# A nanobody against a DUF5666 domain-containing protein

Target, a DUF5666 domain-containing protein from Actinomycetes: MLVLPVDGSHMLLVLAQPVPQFKDKANGVAATDRVSGAPLVEVPVALTLEGGQPQVLRVSVPQPAVPKDLAVGQTVRASGLTFVSGEKNGRTWQIFRASALTAVRPG

Starting nanobody: QLQLVESGGGLVQAGGSMRLSCAASGSSKSAVDGWHRQAPGKQRELVAAIFSKNPVADDSVKGRFTISRDNTKNTVYLQMNSLKVEDTAVYYCARIPFGFFGGPAYWGQGTQVTVSS

Modelled complex:
Amino acid sequence: MLVLPVDGSHMLLVLAQPVPQFKDKANGVAATDRVSGAPLVEVPVALTLEGGQPQVLRVSVPQPAVPKDLAVGQTVRASGLTFVSGEKNGRTWQIFRASALTAVRPG
Amino acid sequence: QLQLVESGGGLVQAGGSMRLSCAASGSSKSAVDGWHRQAPGKQRELVAAIFSKNPVADDSVKGRFTISRDNTKNTVYLQMNSLKVEDTAVYYCARIPFGFFGGPAYWGQGTQVTVSS
């Protein structure tokens, strides 16, 4: 399993409201943060780097660590951002994790 | 001012196809266009988004739904194939205008899609 710290200094554009993350979606088993026990949510965000194509990331974050009243189109930064990649049954899986999302002051 | 008008919704049998359109009025540049849906008793969720020419789709609809954009008509499409009853929802288009720190999304009024078995 590969775990990489990711530069969290880039602004991320919120594409949708957070949705519950599931450990087992078919059976409705919710994912929880190992340390706090808080429910995890996935927040779809866009990352745009200079000269690159925009990328959509699904960022897993404890629900209490998402800004109140998060809005689509709002810009955030991720704290403690990590990329986690592994393999199961010959297929690669990948996730982004953050300890928090913080709103960037609007322009 | 930017206005978004959806059309193309309605009743369709499971396994069928439907195309939604979202006509944008105005000259605003778009950072991201998207389609979202809200089923009764559920929160609104992202279905697909498009960045210039780069479409992405939610896993639940990947391979069945395709988002596209026609810049000459300033119109965003959602082609929905192999429809399932669980695709029943109000579908909303959204545009996030191009801007330095982003900006609030503009939303259409929604169009009902009903998939019967």

The site was a largely hydrophobic surface of strands and loops. The nanobody's CDR2 lay against target A46, P54, V56 and R58, while CDR3 covered target M11, L13, V72 and G73. Numbering is sequential along each chain and follows no antibody scheme.

All structures and binding outcomes were computed, not measured. Each mutant was made from and compared with the current lead, initially the starting nanobody. Edits always refer to nanobody residues.

## CDR2 and CDR3 across the hydrophobic face

The first mutant combined V32→Y, V56→W, F101→S and P104→I. V32 had rested on target L15 and nanobody V56 on target V56, while F101 contacted target M11, T75 and G107, and P104 grazed target V72. Predicted affinity fell sharply. No reliable pose emerged, perhaps because the aromatic rings needed more room than the valines they replaced.

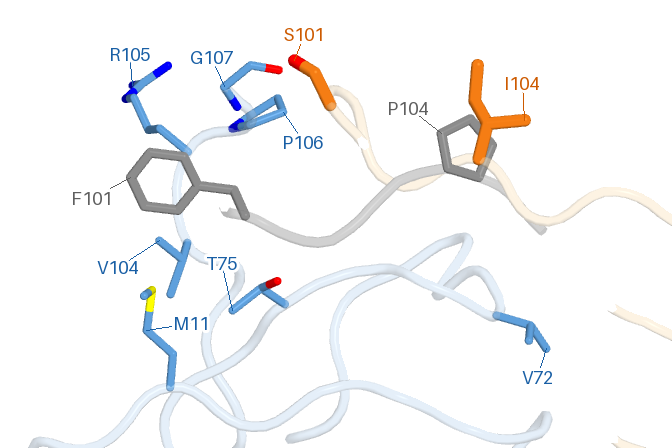
F101→S and P104→I overlaid on the earlier pose near target M11, V72 and T75, with old side chains gray, new ones orange and target residues blue. Dashes in these pictures mark polar contacts in a single prediction; only those that persist from model to model count as bonds in the text.

Next came F51→I, G103→L, P104→Y and A105→I. F51 had covered target L15, A46, P54 and V56; on either side of P104, the backbones of G103 and A105 hydrogen-bonded to target G73 and V72. The set was computed to be very unfavorable. Its placement was uncertain, but consecutive bulky residues may have prevented that close backbone approach.

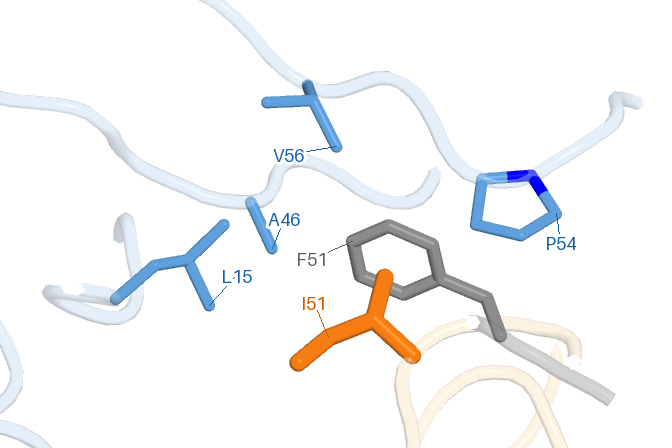
F51→I beside target L15, A46, P54 and V56.

V56→L, I96→F and F101→E enlarged the residue on target V56, put a ring where I96 had met target L13, V72 and G73, and placed a charge by target M11. The modelled interaction got weaker. Without a dependable pose, the contacts could not explain why.

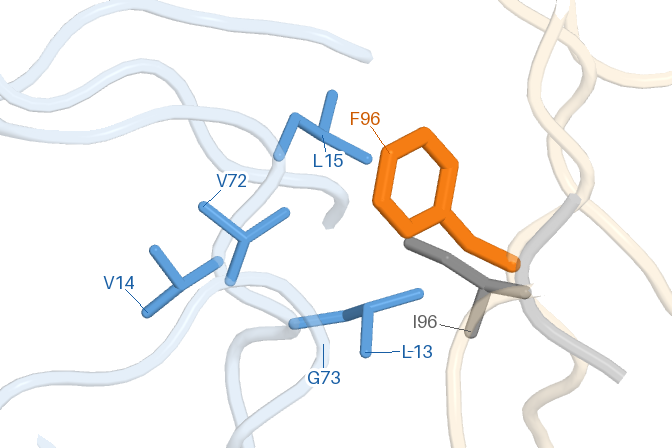
I96→F among target L13, L15, V72 and G73.

F51→K, I96→R and A105→V changed residues lying against target P54, L13 and V72, respectively. Together they were predicted to be very harmful, and the binding geometry was unresolved. Burying positive charges against nonpolar side chains costs hydration with little in return, a plausible cause here.

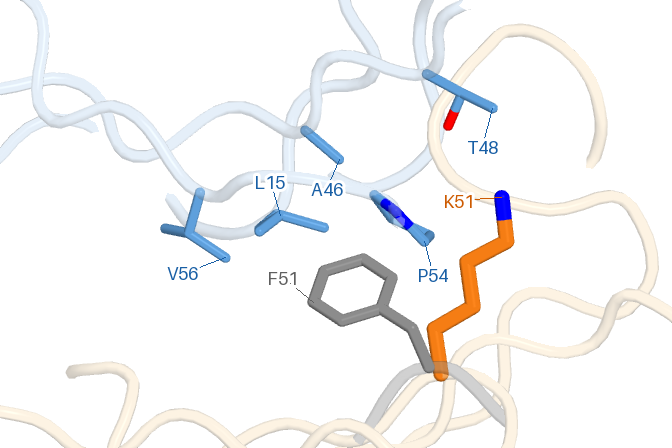
F51→K overlaid on the earlier pose near target L15, A46 and P54.

Another mutant carried F51→L, I96→S, F101→Y and A105→D, revisiting those positions and the ring beside target M11. Predicted affinity dropped steeply, with no trustworthy pose. Serine and aspartate probably suited the greasy surface around target V72 poorly, though neither was tested alone.

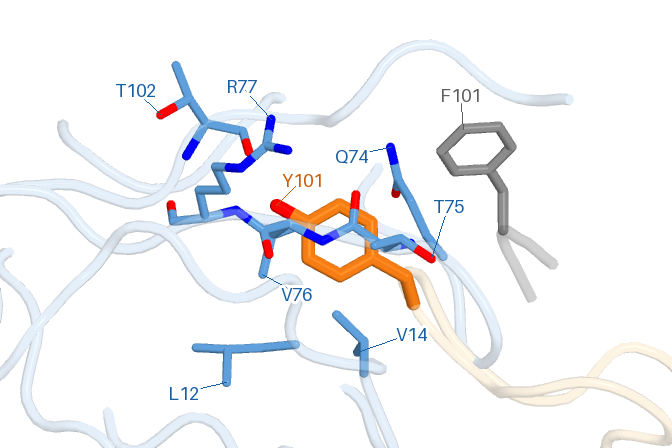
F101→Y superimposed on the earlier pose near target V14, T75 and R77.

D58→Q, G102→L, G103→P and A105→L were applied together. D58 had formed a salt bridge with target R58, G102 had skimmed target L13, G73 and T75, and G103 and A105 had bonded to the target backbone. The modelled interaction got much weaker, and the nanobody could not be placed reliably. Glutamine lacks the charge for a salt bridge, and proline restricts the backbone and has no amide hydrogen; either could have contributed.

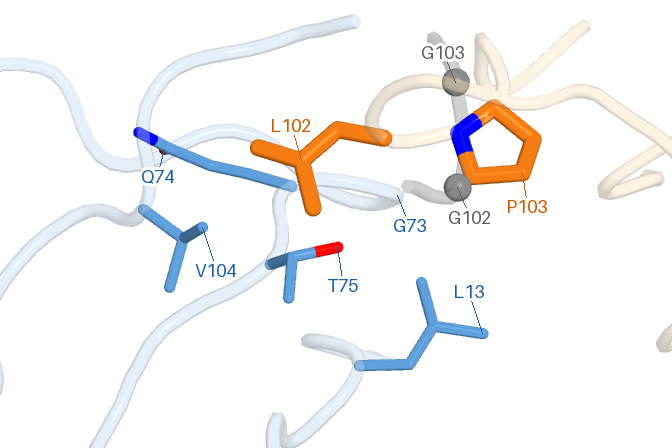
G102→L and G103→P overlaid on the earlier pose near target L13, G73 and T75.

F51→P, F100→Y, G102→A and G103→S altered the ring on target A46 and P54, a light contact with target M11, and the glycines by target G73. This combination was computed to be strongly unfavorable. No clear pose resulted; proline may have distorted CDR2, or the loss of glycines may have strained CDR3.

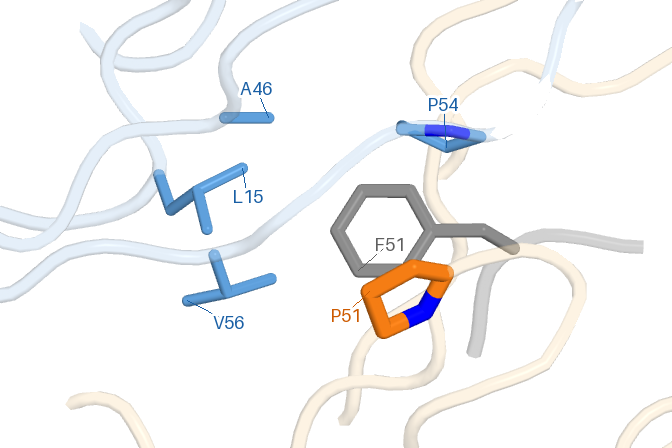
F51→P beside target L15, A46, P54 and V56.

F51→M, F101→Y and A105→V replaced side chains that had touched target P54, M11 and V72, respectively. Predicted affinity fell a long way, leaving the pose in doubt. These edits largely preserved hydrophobic character, which suggested that shape mattered too.

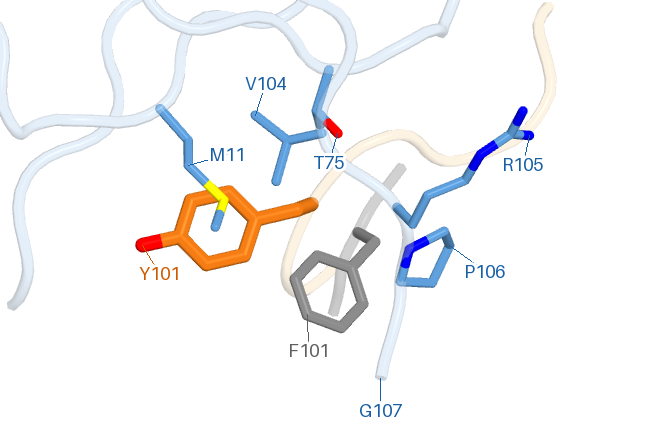
F101→Y near target M11, T75 and G107.

S52→D was then combined with V56→L and F101→E. S52 had lacked a steady partner, nanobody V56 had touched target V56, and F101 had leaned on target M11 and G107. Predicted affinity rose greatly, and this mutant became the current lead, carrying all three edits forward.

The pose shifted. D52 met target P54, L56 spread over target V56, L57 and R58, and E101 only brushed target T75 and R105. The A57 backbone gained a hydrogen bond to target R58, while I96 reached target L15 and F98 reached target L13. The D58 salt bridge disappeared, as did the contacts of H36 with target A16 and F51 with target V56. Leucine's longer reach may have helped seat CDR2 along the strand. However, V56→L and F101→E had also appeared in an unfavorable mutant with I96→F, so their value probably depended on context.

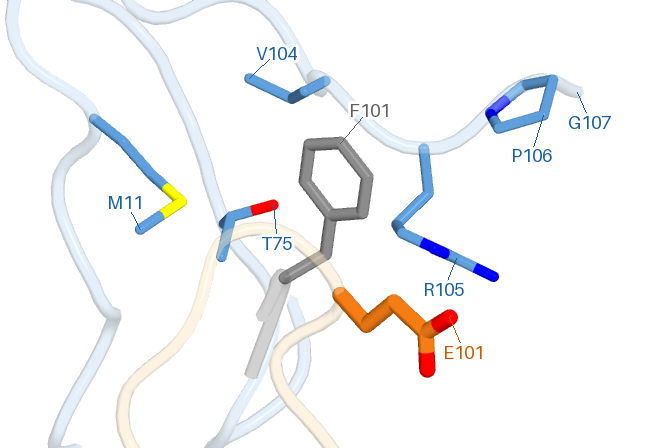
F101→E near target M11, T75 and R105.

## CDR3 around target M11, L13 and G73

F51→L, A57→Y, F100→G and E101→G followed. In the current lead, F51 lay on target A46 and P54, A57 bonded to target R58, F100 rested on target M11, and E101 grazed target T75. The edits were predicted to be harmless, without a gain, and were not kept. L51 touched target P54 and V56, and Y57 retained the backbone bond, but G100 lost target M11 and D52 lost target P54. The side chains at 100 and 101 seemed dispensable.

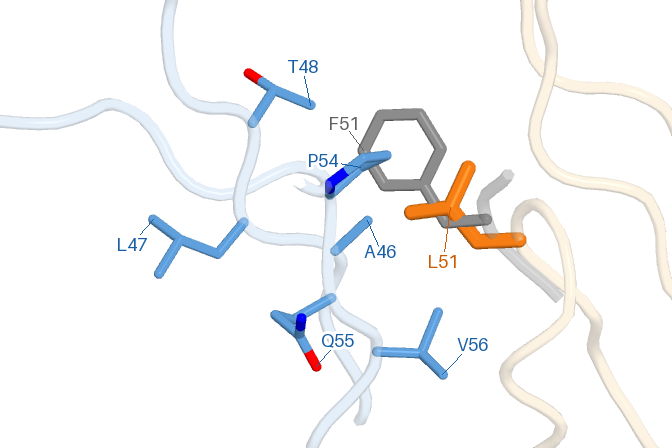
F51→L beside target A46, P54 and V56.

D52→G, I96→W and P97→V changed the aspartate on target P54, the isoleucine among target L13, L15 and V72, and a proline just reaching target L13. The modelled interaction became far weaker. There was no credible pose to inspect, but tryptophan may have been too large for that patch.

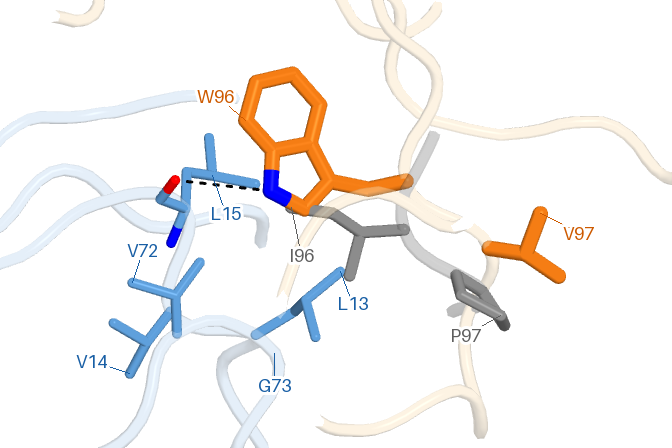
I96→W and P97→V near target L13, L15 and V72.

I96→D, F98→M and E101→D edited the same isoleucine, the ring covering target L13, A46 and L47, and the glutamate near target R105. They were predicted to be severely harmful, and no settled arrangement was found. A carboxylate facing the target's leucines was the likeliest problem, possibly compounded by losing the F98 ring.

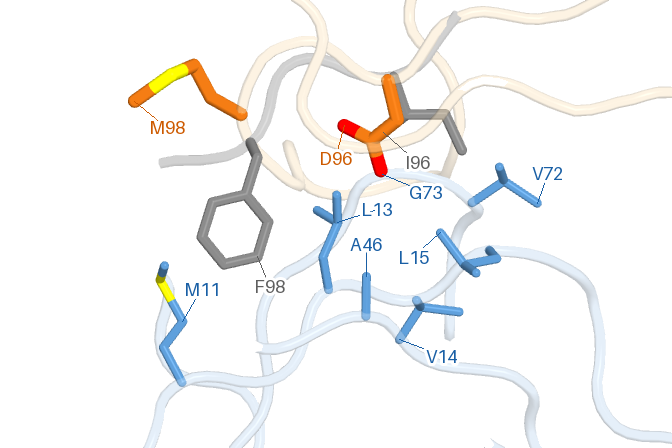
F98→M and I96→D overlaid on the earlier pose near target L13, L15, A46 and V72.

F100→G, G103→A and P104→V involved the packing on target M11, the backbone bond to target G73 and a faint contact with target V72. Predicted affinity was essentially unchanged, so the current lead stayed. G100 had no steady partner, A103 and V104 only skimmed the surface around target V72, and F51 gained target T48. The bond to target G73 appeared optional in this pose.

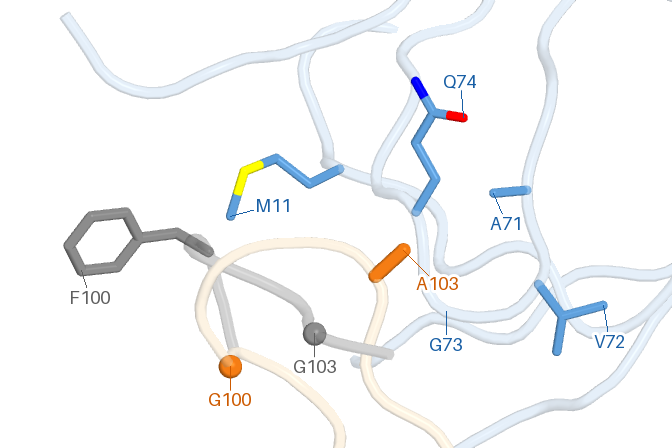
G103→A and F100→G near target M11, V72 and G73.

F51→M, I96→M and P97→W put flexible chains at the contacts with target A46 and L15, and a large ring where proline had grazed target L13. The result was computed to be highly unfavorable, with an indeterminate pose. Giving up rigid or branched residues may have left the loops less well shaped for the site.

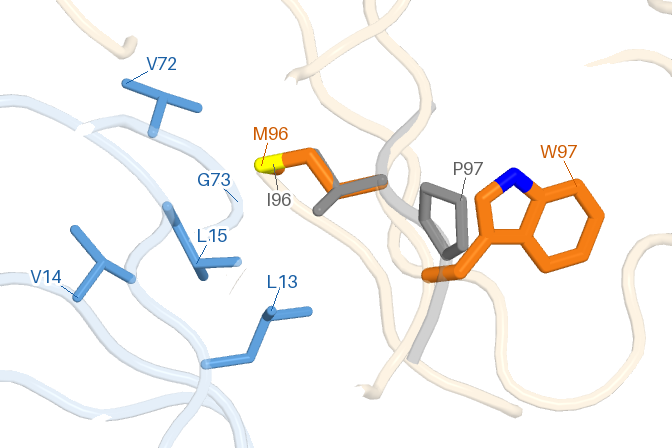
I96→M and P97→W superimposed on the earlier pose near target L13, L15 and V72.

## The target's P54–R58 strand and L13–L15 patch

The next mutant carried N54→S, P55→T, A57→Y and I96→F. N54 had hydrogen-bonded to the backbone of target P54, P55 had brushed target V56, A57 had bonded to target R58, and I96 had covered target L13, L15 and V72. The modelled interaction got stronger, and all four edits passed into the current lead.

S54 lay against target Q55 and bonded to the backbone of target V56, while T55 and Y57 kept their predecessors' contacts. F96 extended to target G73. H36 gained a hydrogen bond to the target L15 backbone, F51 reached target T48, and L56 reached target P44; F100 loosened from target M11 and G103 lost its bond. Closer strand pairing and fuller hydrophobic coverage were plausible reasons. No single edit could be credited, particularly as I96→F had earlier belonged to an unfavorable set.

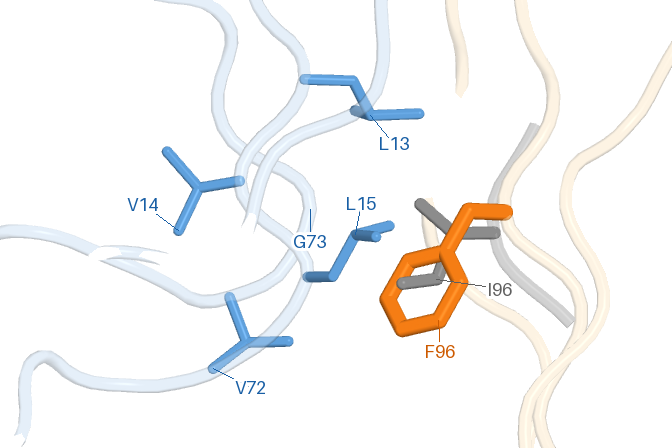
I96→F among target L13, L15, V72 and G73.

S54→Y, T55→Y, Y57→D and F96→W changed those positions again, along target Q55–R58 and over target L13 and L15. Predicted affinity fell heavily. The pose was unreliable, but both mutants with tryptophan at 96 had now fared badly, consistent with a size limit there.

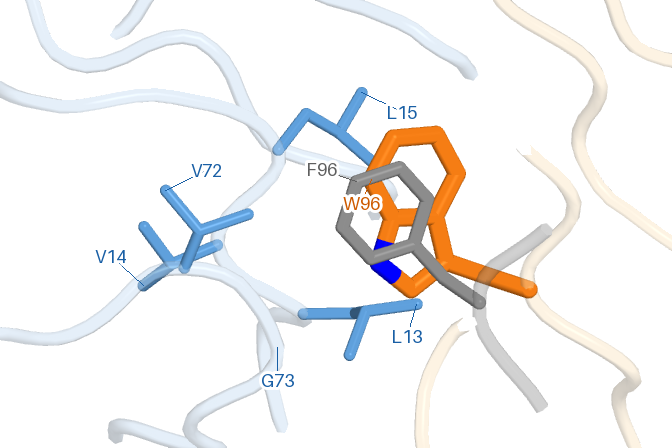
F96→W near target L13, L15 and V72.

F51→L, F98→K and F100→G removed aromatic rings. F51 had covered target A46, T48 and P54, F98 had spanned target L13 and A46–T48, and F100 had grazed target M11. The mutant was computed to be unfavorable. L51 touched target P54 and V56, but K98 found no steady partner. New polar contacts, including a salt bridge from D59 to target R58, did not compensate. Because F51→L and F100→G had been tolerated in an earlier lead, F98→K was the likely cause.

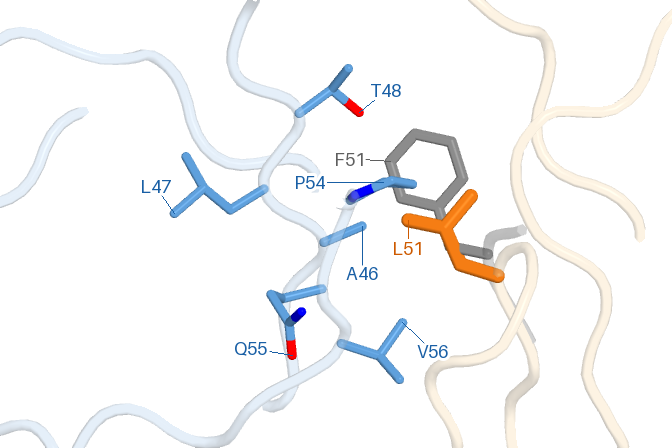
F51→L beside target A46, T48, P54 and V56.

S28→D, F51→L, P97→V and F98→M replaced the rings at 51 and 98 again, plus a serine with no steady contact and the proline near target L13. This set was predicted to be harmful. D28 and V97 made no lasting contact, L51 met target P54 and V56, and D52 lost target P54. M98 kept only target L13, suggesting that a thin chain could not span what the ring had.

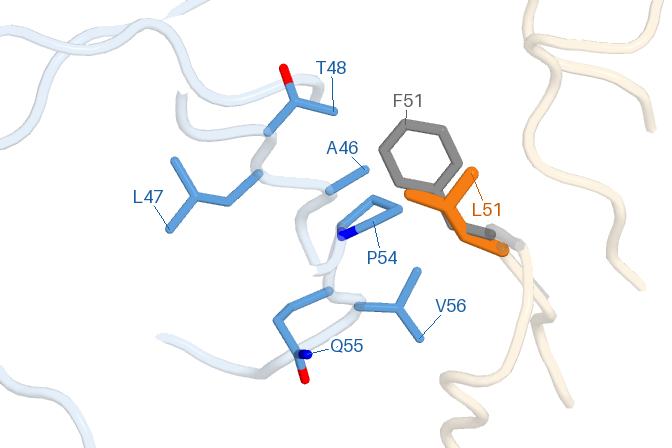
F51→L with target A46, T48 and P54–V56.

S54→A, T55→S, L56→W and F96→Y altered the residues along target Q55 and V56, the leucine against target P44 and V56–R58, and the ring over target L13 and L15. The modelled interaction weakened drastically, and no convincing pose remained. Tryptophan may have crowded the strand, or tyrosine's hydroxyl may have been buried without a partner.

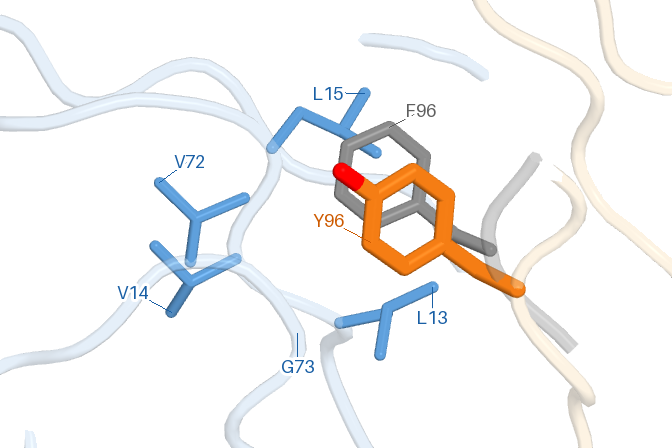
F96→Y among target L13, L15, V72 and G73.

## The whole interface

The best design carried S52→D, N54→S, P55→T, V56→L, A57→Y, I96→F and F101→E. Its predicted affinity was far above the starting nanobody's, and its interface was modelled with confidence.

Final nanobody: QLQLVESGGGLVQAGGSMRLSCAASGSSKSAVDGWHRQAPGKQRELVAAIFDKSTLYDDSVKGRFTISRDNTKNTVYLQMNSLKVEDTAVYYCARFPFGFEGGPAYWGQGTQVTVSS

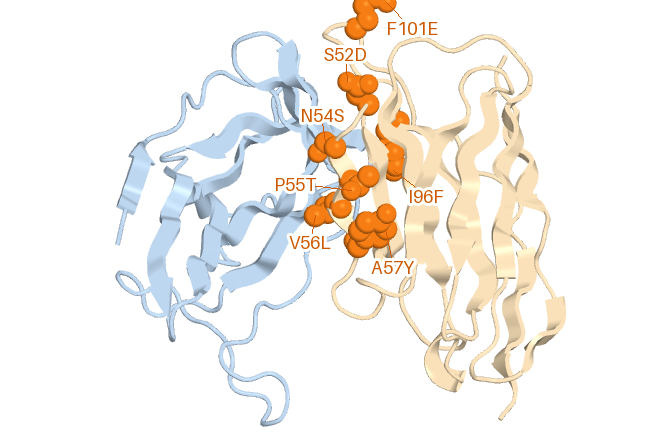
The final complex, with the target pale blue, the nanobody pale orange and side chains that differ from the start as orange spheres.

The predictions favored a hydrophobic center: nanobody F96 over target L13, L15, V72 and G73, with F98 bridging target L13 and A46–T48. F51 extended this coverage to target P54, although leucine was tolerated there in one combination. Along the target's P54–R58 strand, they favored D52, a small polar residue at 54, leucine at 56 and a backbone hydrogen bond from 57. Nanobody V32 and H36 on target L15, L46 on target P44 and W107 on target V72 completed the interface.

Nanobody positions 100 and 101 needed no aromatic ring once the pose had shifted. The predictions disfavored mutants with charged or polar residues at 96, tryptophan at 56 or 96, lysine or methionine at 98, or larger residues at 105. Since every mutant combined several edits, these preferences for individual positions remain inferences.